Nanobody variants against the endoribonuclease MazF

The target is bacterial MazF: MSIKQFDIIYIDLNPTRGREKQNIRPCLVINNQMMIDGTEFVWVVPITNRELRYPTDIELKTKKGLVSGVIDTIQIRALDLNARQHNYKDALQDNLKSKVLKAIQTYLNPNY

The starting binder is a nanobody (VHH): ELQLVESGGGLVQAGGSLTVSCAASGDVGRINIMGWSRQAPGKERELVAEILNDGFINYADTVKGRFTISRDNAKNTLYLQMNSLKPEDTAMYYCAADDGTTGPGEYNHWGQGTQVTVSG

The two are predicted to dock like this:
């Protein structure tokens, strides 16, 4: 079964270097479904337990209420789903999807 | 062989507090995730809280703010401190572990459970 955009998955982030989030961690899938289905890569942002600190930080709310924390939009990773152990856990609540996408778009805007 | 043994369950009045413990023994070095799940009569087992080996903690919405999971790595013991208990928290509480032999977050080791009953 394929992973969907805005799923929350547990995935092994290793190997990593430096300040990258590491080990198994809940992550939010952010790339669109056409890209996921066509490439079998996901772009993920990790979930962390830190307090909301940056304007782009978003408190996570999930459809089943199974995962909590802060969506850390700074640490986007591109990961090969066929090469990494992963499992579906939950999905982002619909009312947060636009907020997440806007936060990520802020990092891509050359005028910020 | 990883073994998990829960203890500390009991009867408590609504609004009260209780801590349950889970002692892990055997092949504890492979544990990636430990957690607590619960099952009330006639209901499906549900996640309560989990802690990953890097210290990330996750709570189900139904217990967030009231329950605290913690782990003593020196004793290989997992704890669940339950505060502001409600009758709907009544359940068998199971300790569980993901030892890395299945997919991440798939618990493949379970204890026998400890009963928590909240009256009032």

Residues are numbered sequentially along each chain, with no antibody numbering scheme. Structures and outcomes alike come from computer prediction, without experimental confirmation.

The site on MazF combines strand residues, including Y10, I24 to P26, I47, H86, N87 and K89, with loops around Q22, N49 and G65 to S68. The starting binder's CDR1 touches target Y10 and I24, its CDR2 reaches across target R25, N49 and S68, and its CDR3 lies along target Q85 to N87. Each trial mutates the reference, meaning the best design so far.

If N58I is introduced into CDR2, binding is predicted to weaken. Binder N58 hydrogen-bonds to target Y10 and the backbone of L66 and S68, and rests against V67. Isoleucine's side chain cannot form such bonds, which may explain the loss, but the variant cannot be placed reliably on the target.

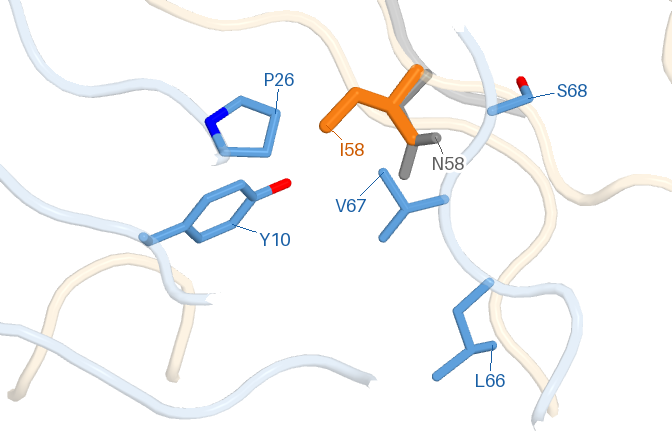
N58I with target Y10, P26, L66, V67 and S68, showing the old side chain in gray, the new in orange and target residues in blue. Here and below, any dashes link polar atoms that lie close in one sampled model; a bond that most other predictions lack is treated as absent in the text.

G103N, in CDR3, probably makes little difference to predicted binding. The glycine's backbone hydrogen bond to target N87 gives way to asparagine contacts with target H86 and N87, while binder E106 loses touch with N87. These changes may roughly cancel.

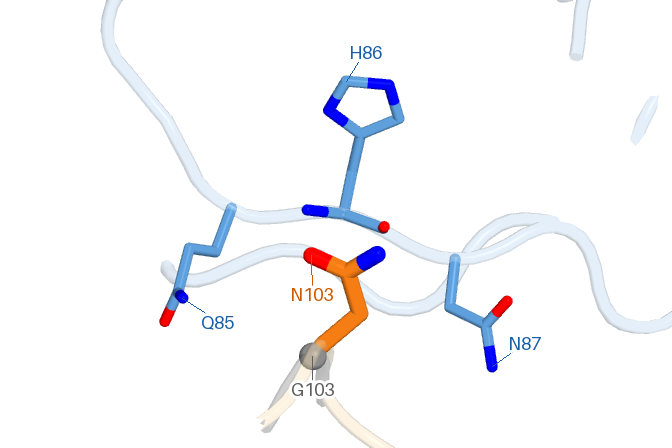
G103N with target Q85, H86 and N87.

The binder is altered by N53T in CDR2, and its modelled grip stays about as it was. Neither asparagine nor threonine keeps a consistent contact with the target here, so exchanging these small polar residues appears to disturb little.

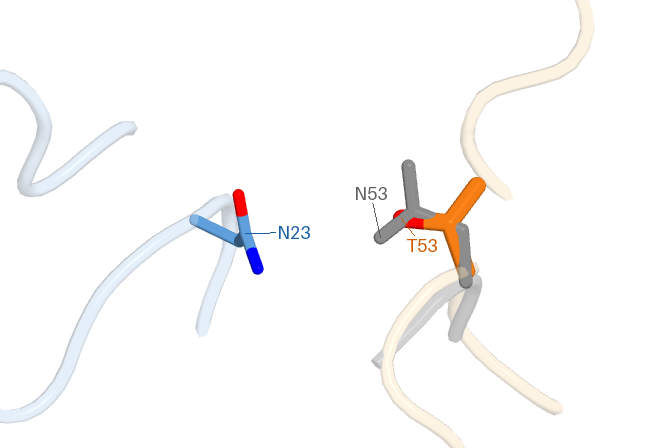
N53T beside target N23.

Under E106P, predicted binding is far worse. This CDR3 glutamate lies against target N87, and the variant has no dependable bound arrangement. G103N loses the same contact harmlessly, so the likelier cause is proline restricting the backbone and distorting the loop.

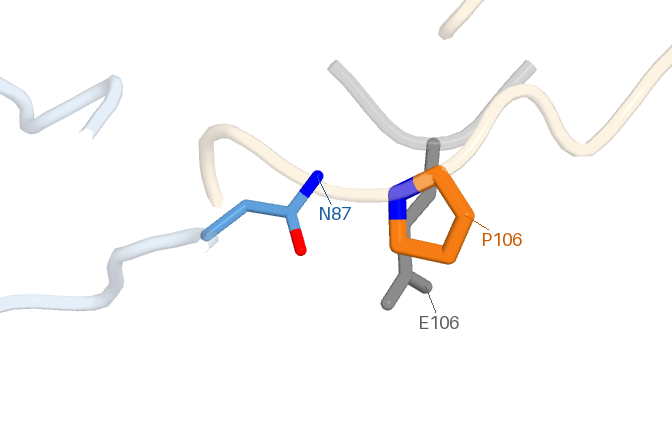
E106P beside target N87.

As a result of N58A in CDR2, predicted affinity decreases. Alanine only grazes target Y10 and L66, giving up the asparagine's hydrogen bonds and its contact with target V67. Both a small and a larger nonpolar residue do worse here, suggesting that the polar amide matters.

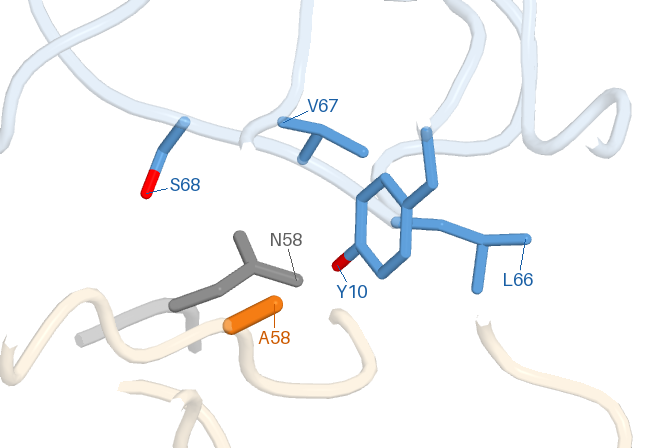
N58A with target Y10, L66, V67 and S68.

F56H, in CDR2, likely disfavors complex formation in the prediction. Phenylalanine covers target R25, P26, I47, T48 and N49. Histidine keeps all but R25 and adds a hydrogen bond to the target S68 backbone. Meanwhile binder L52 shifts from target I24 to R25, binder N58 loses its bond to target L66, and binder K64 leaves target S68. The smaller, more polar ring seems to fit less well despite its new bond.

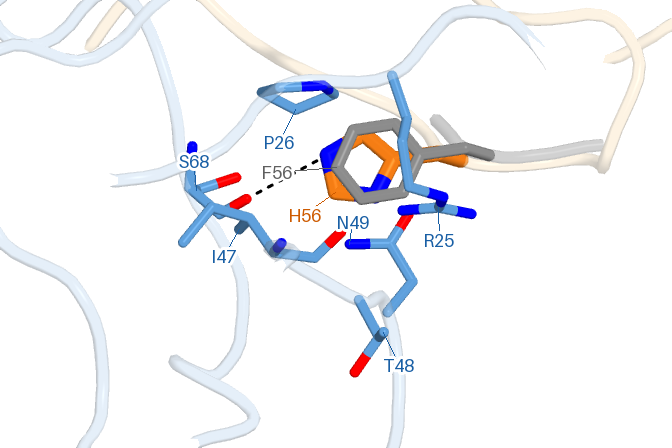
F56H with target R25, P26, I47, T48, N49 and S68.

If N32T is introduced into CDR1, binding is expected to stay about the same. Threonine sits against target I24 just as asparagine does, so this contact apparently needs no amide.

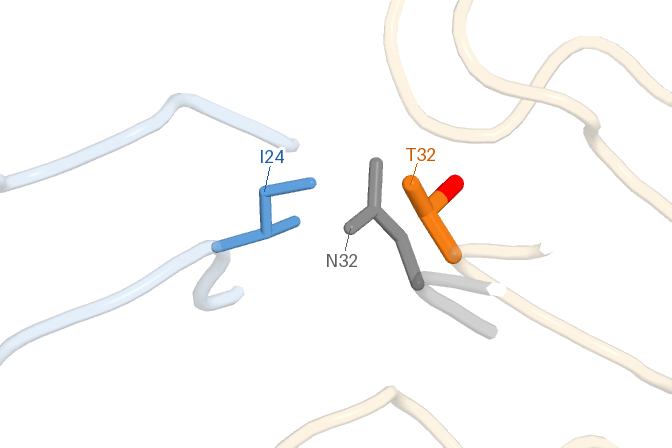
N32T beside target I24.

I57K, in CDR2, probably leaves computed binding much as it is. Both residues hydrogen-bond to target N49 through their backbone, which may be why a charged side chain can replace a hydrophobic one.

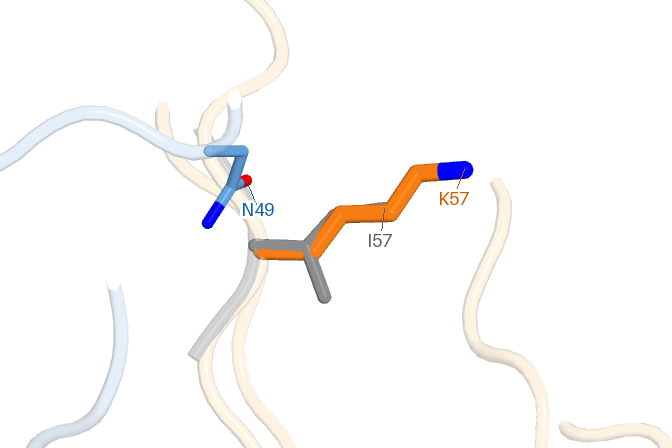
I57K beside target N49.

The binder is altered by P104F in CDR3, and its predicted hold is essentially unchanged. Proline contacts target Y10, I24, Q85 and H86, and its backbone bonds to N87. Phenylalanine retains these and reaches target I11 and D12, while binder E106 loses target N87. The wider coverage brings no evident benefit.

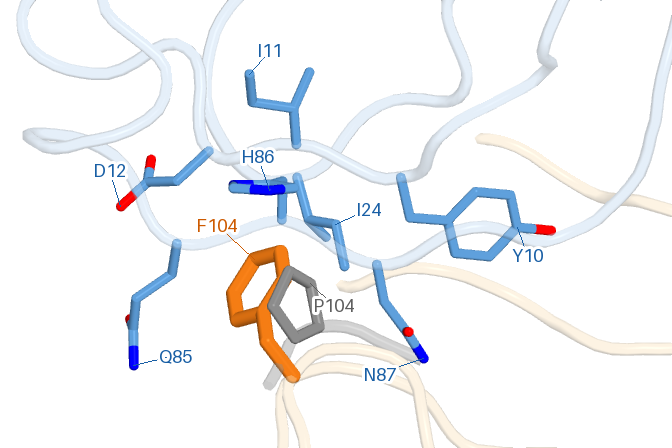
P104F with target Y10, I11, D12, I24, Q85, H86 and N87.

Under P104A, modelled binding is largely unaffected. Alanine still touches target Y10, I24, Q85 and H86, although the backbone bond to N87 disappears. Neither that bond nor the proline ring seems essential. The starting design is still the reference.

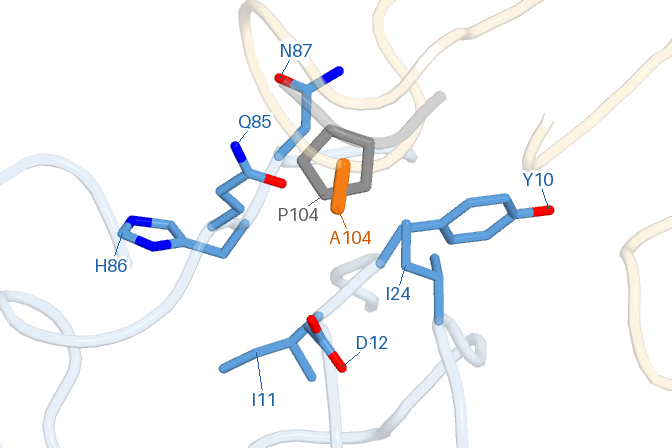
P104A with target Y10, I11, D12, I24, Q85, H86 and N87.

As a result of I57L in CDR2, predicted affinity increases. The backbone hydrogen bond to target N49 is present before and after, so the contacts do not explain the gain. Leucine branches farther from the backbone than isoleucine and might suit the local conformation, though the neutral lysine result suggests that removing the branch is not enough. This variant becomes the reference.

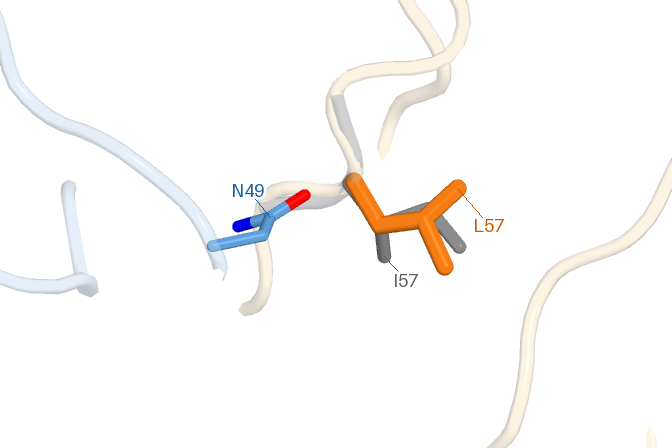
I57L beside target N49.

G103L, in CDR3, likely favors complex formation in the prediction. In the current reference the glycine has no persistent target contact. Leucine settles against target N87, which binder E106 no longer touches. Asparagine also reaches N87, without a gain in the earlier background, so leucine's larger nonpolar surface may be what helps. G103L joins I57L in the reference.

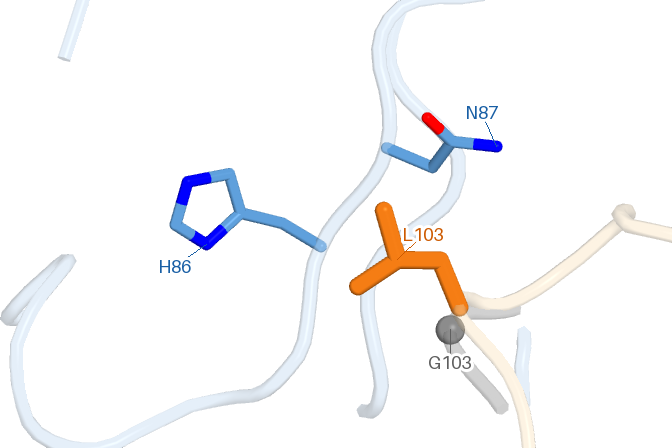
G103L with target H86 and N87.

If L52F is introduced into CDR2, binding is predicted to improve. Leucine meets only target I24, whereas phenylalanine spans target Y10, I24, R25 and P26. The broad ring plausibly fills space over these strand residues, whose rings and aliphatic carbons suit a hydrophobic partner. L52F is carried forward with I57L and G103L.

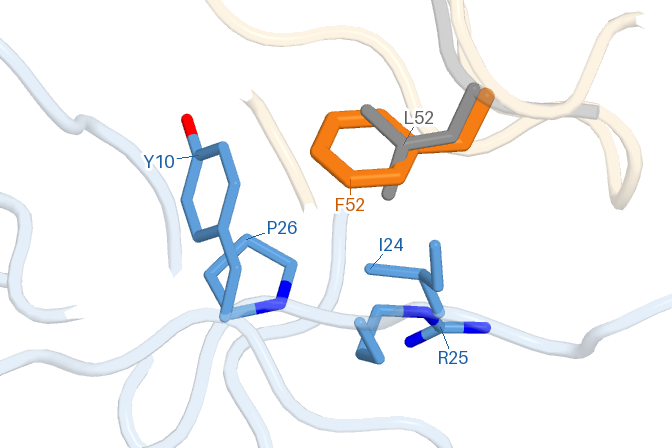
L52F with target Y10, I24, R25 and P26.

F56L, in CDR2, probably impairs binding, and the predicted loss is large. Leucine preserves the contacts with target R25, P26, T48 and N49 but no longer reaches I47. Taken with the histidine result, this suggests that the patch needs a side chain that is at once large, flat and nonpolar.

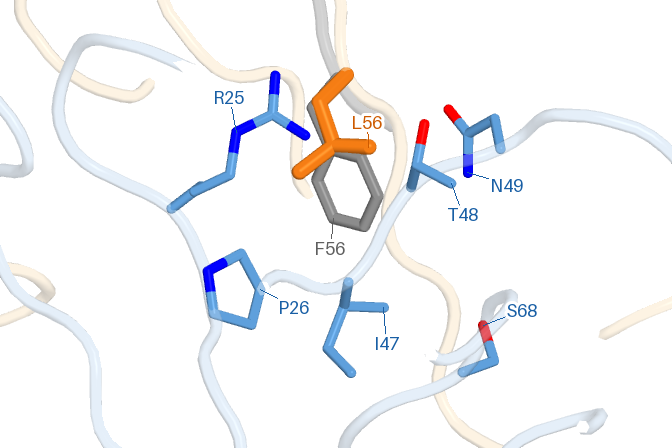
F56L with target R25, P26, I47, T48, N49 and S68.

The binder is altered by N58H in CDR2, and its modelled grip loosens greatly. In this reference, asparagine bonds to the backbone of target L66 and S68 and touches V67. Histidine keeps the L66 bond and V67 contact and bonds to target Y10, but meets S68 without a hydrogen bond. Binder F52 also loses target R25, and binder K64 loses target S68. The bulkier ring may push its neighbours out of place, so polarity alone seems insufficient.

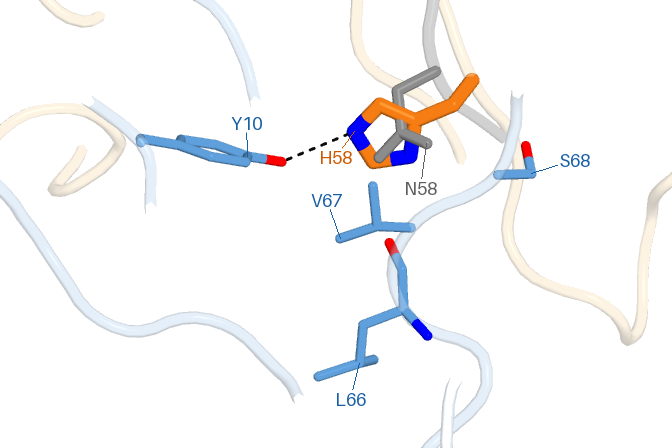
N58H with target Y10, L66, V67 and S68.

Under N32V, in CDR1, predicted binding is about the same. The reference asparagine now hydrogen-bonds to target Q22 and lies against Q22 and I24. Valine keeps both contacts without the bond. A new backbone bond from binder G100 to target Q22, and a contact between binder P104 and target N87, may compensate. The mutation is not kept.

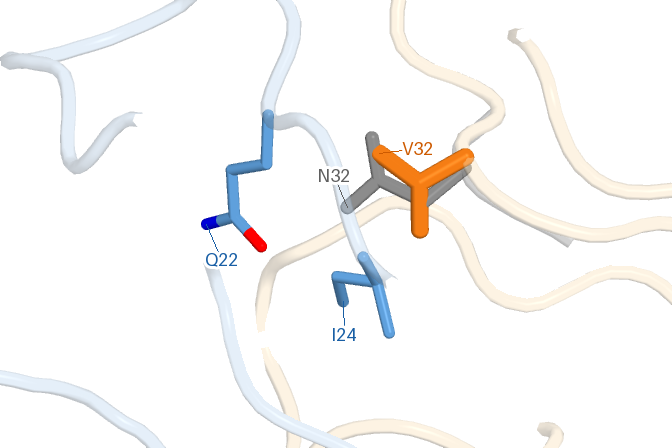
N32V with target Q22 and I24.

The best design overall is L52F/I57L/G103L, which has a confidently modelled interface and is predicted to bind far better than the start.

Its sequence is: ELQLVESGGGLVQAGGSLTVSCAASGDVGRINIMGWSRQAPGKERELVAEIFNDGFLNYADTVKGRFTISRDNAKNTLYLQMNSLKPEDTAMYYCAADDGTTLPGEYNHWGQGTQVTVSG

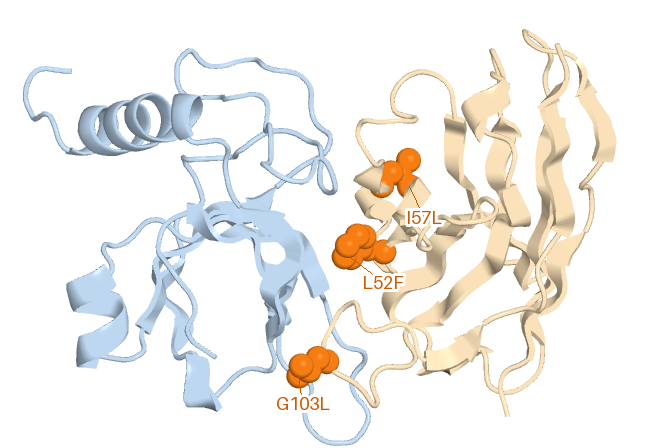
The whole final complex, with the target pale blue, the binder pale orange and the side chains changed by L52F/I57L/G103L as orange spheres.

Against MazF, the predictions favor an interface centred on the binder's CDR2. Phenylalanine at position 52 covers target Y10 and I24 to P26, phenylalanine at 56 extends across target I47 to N49, and a compact asparagine at 58 bonds to the target backbone at L66 and S68. Leucine is the preferred residue among those tried at binder 57, for unclear reasons, and at binder 103, against target N87. Salt bridges from binder E50 to target K89 and from binder D54 to target R25 accompany this core, though no trial tests them.

Binder positions 32, 53 and 104 tolerate the substitutions tried, without gaining from them. The predictions argue against histidine or leucine at binder 56, nonpolar or bulkier replacements at 58, and proline at 106. They favor broad nonpolar side chains over the target's strands and a small, well-placed amide against its loop backbone.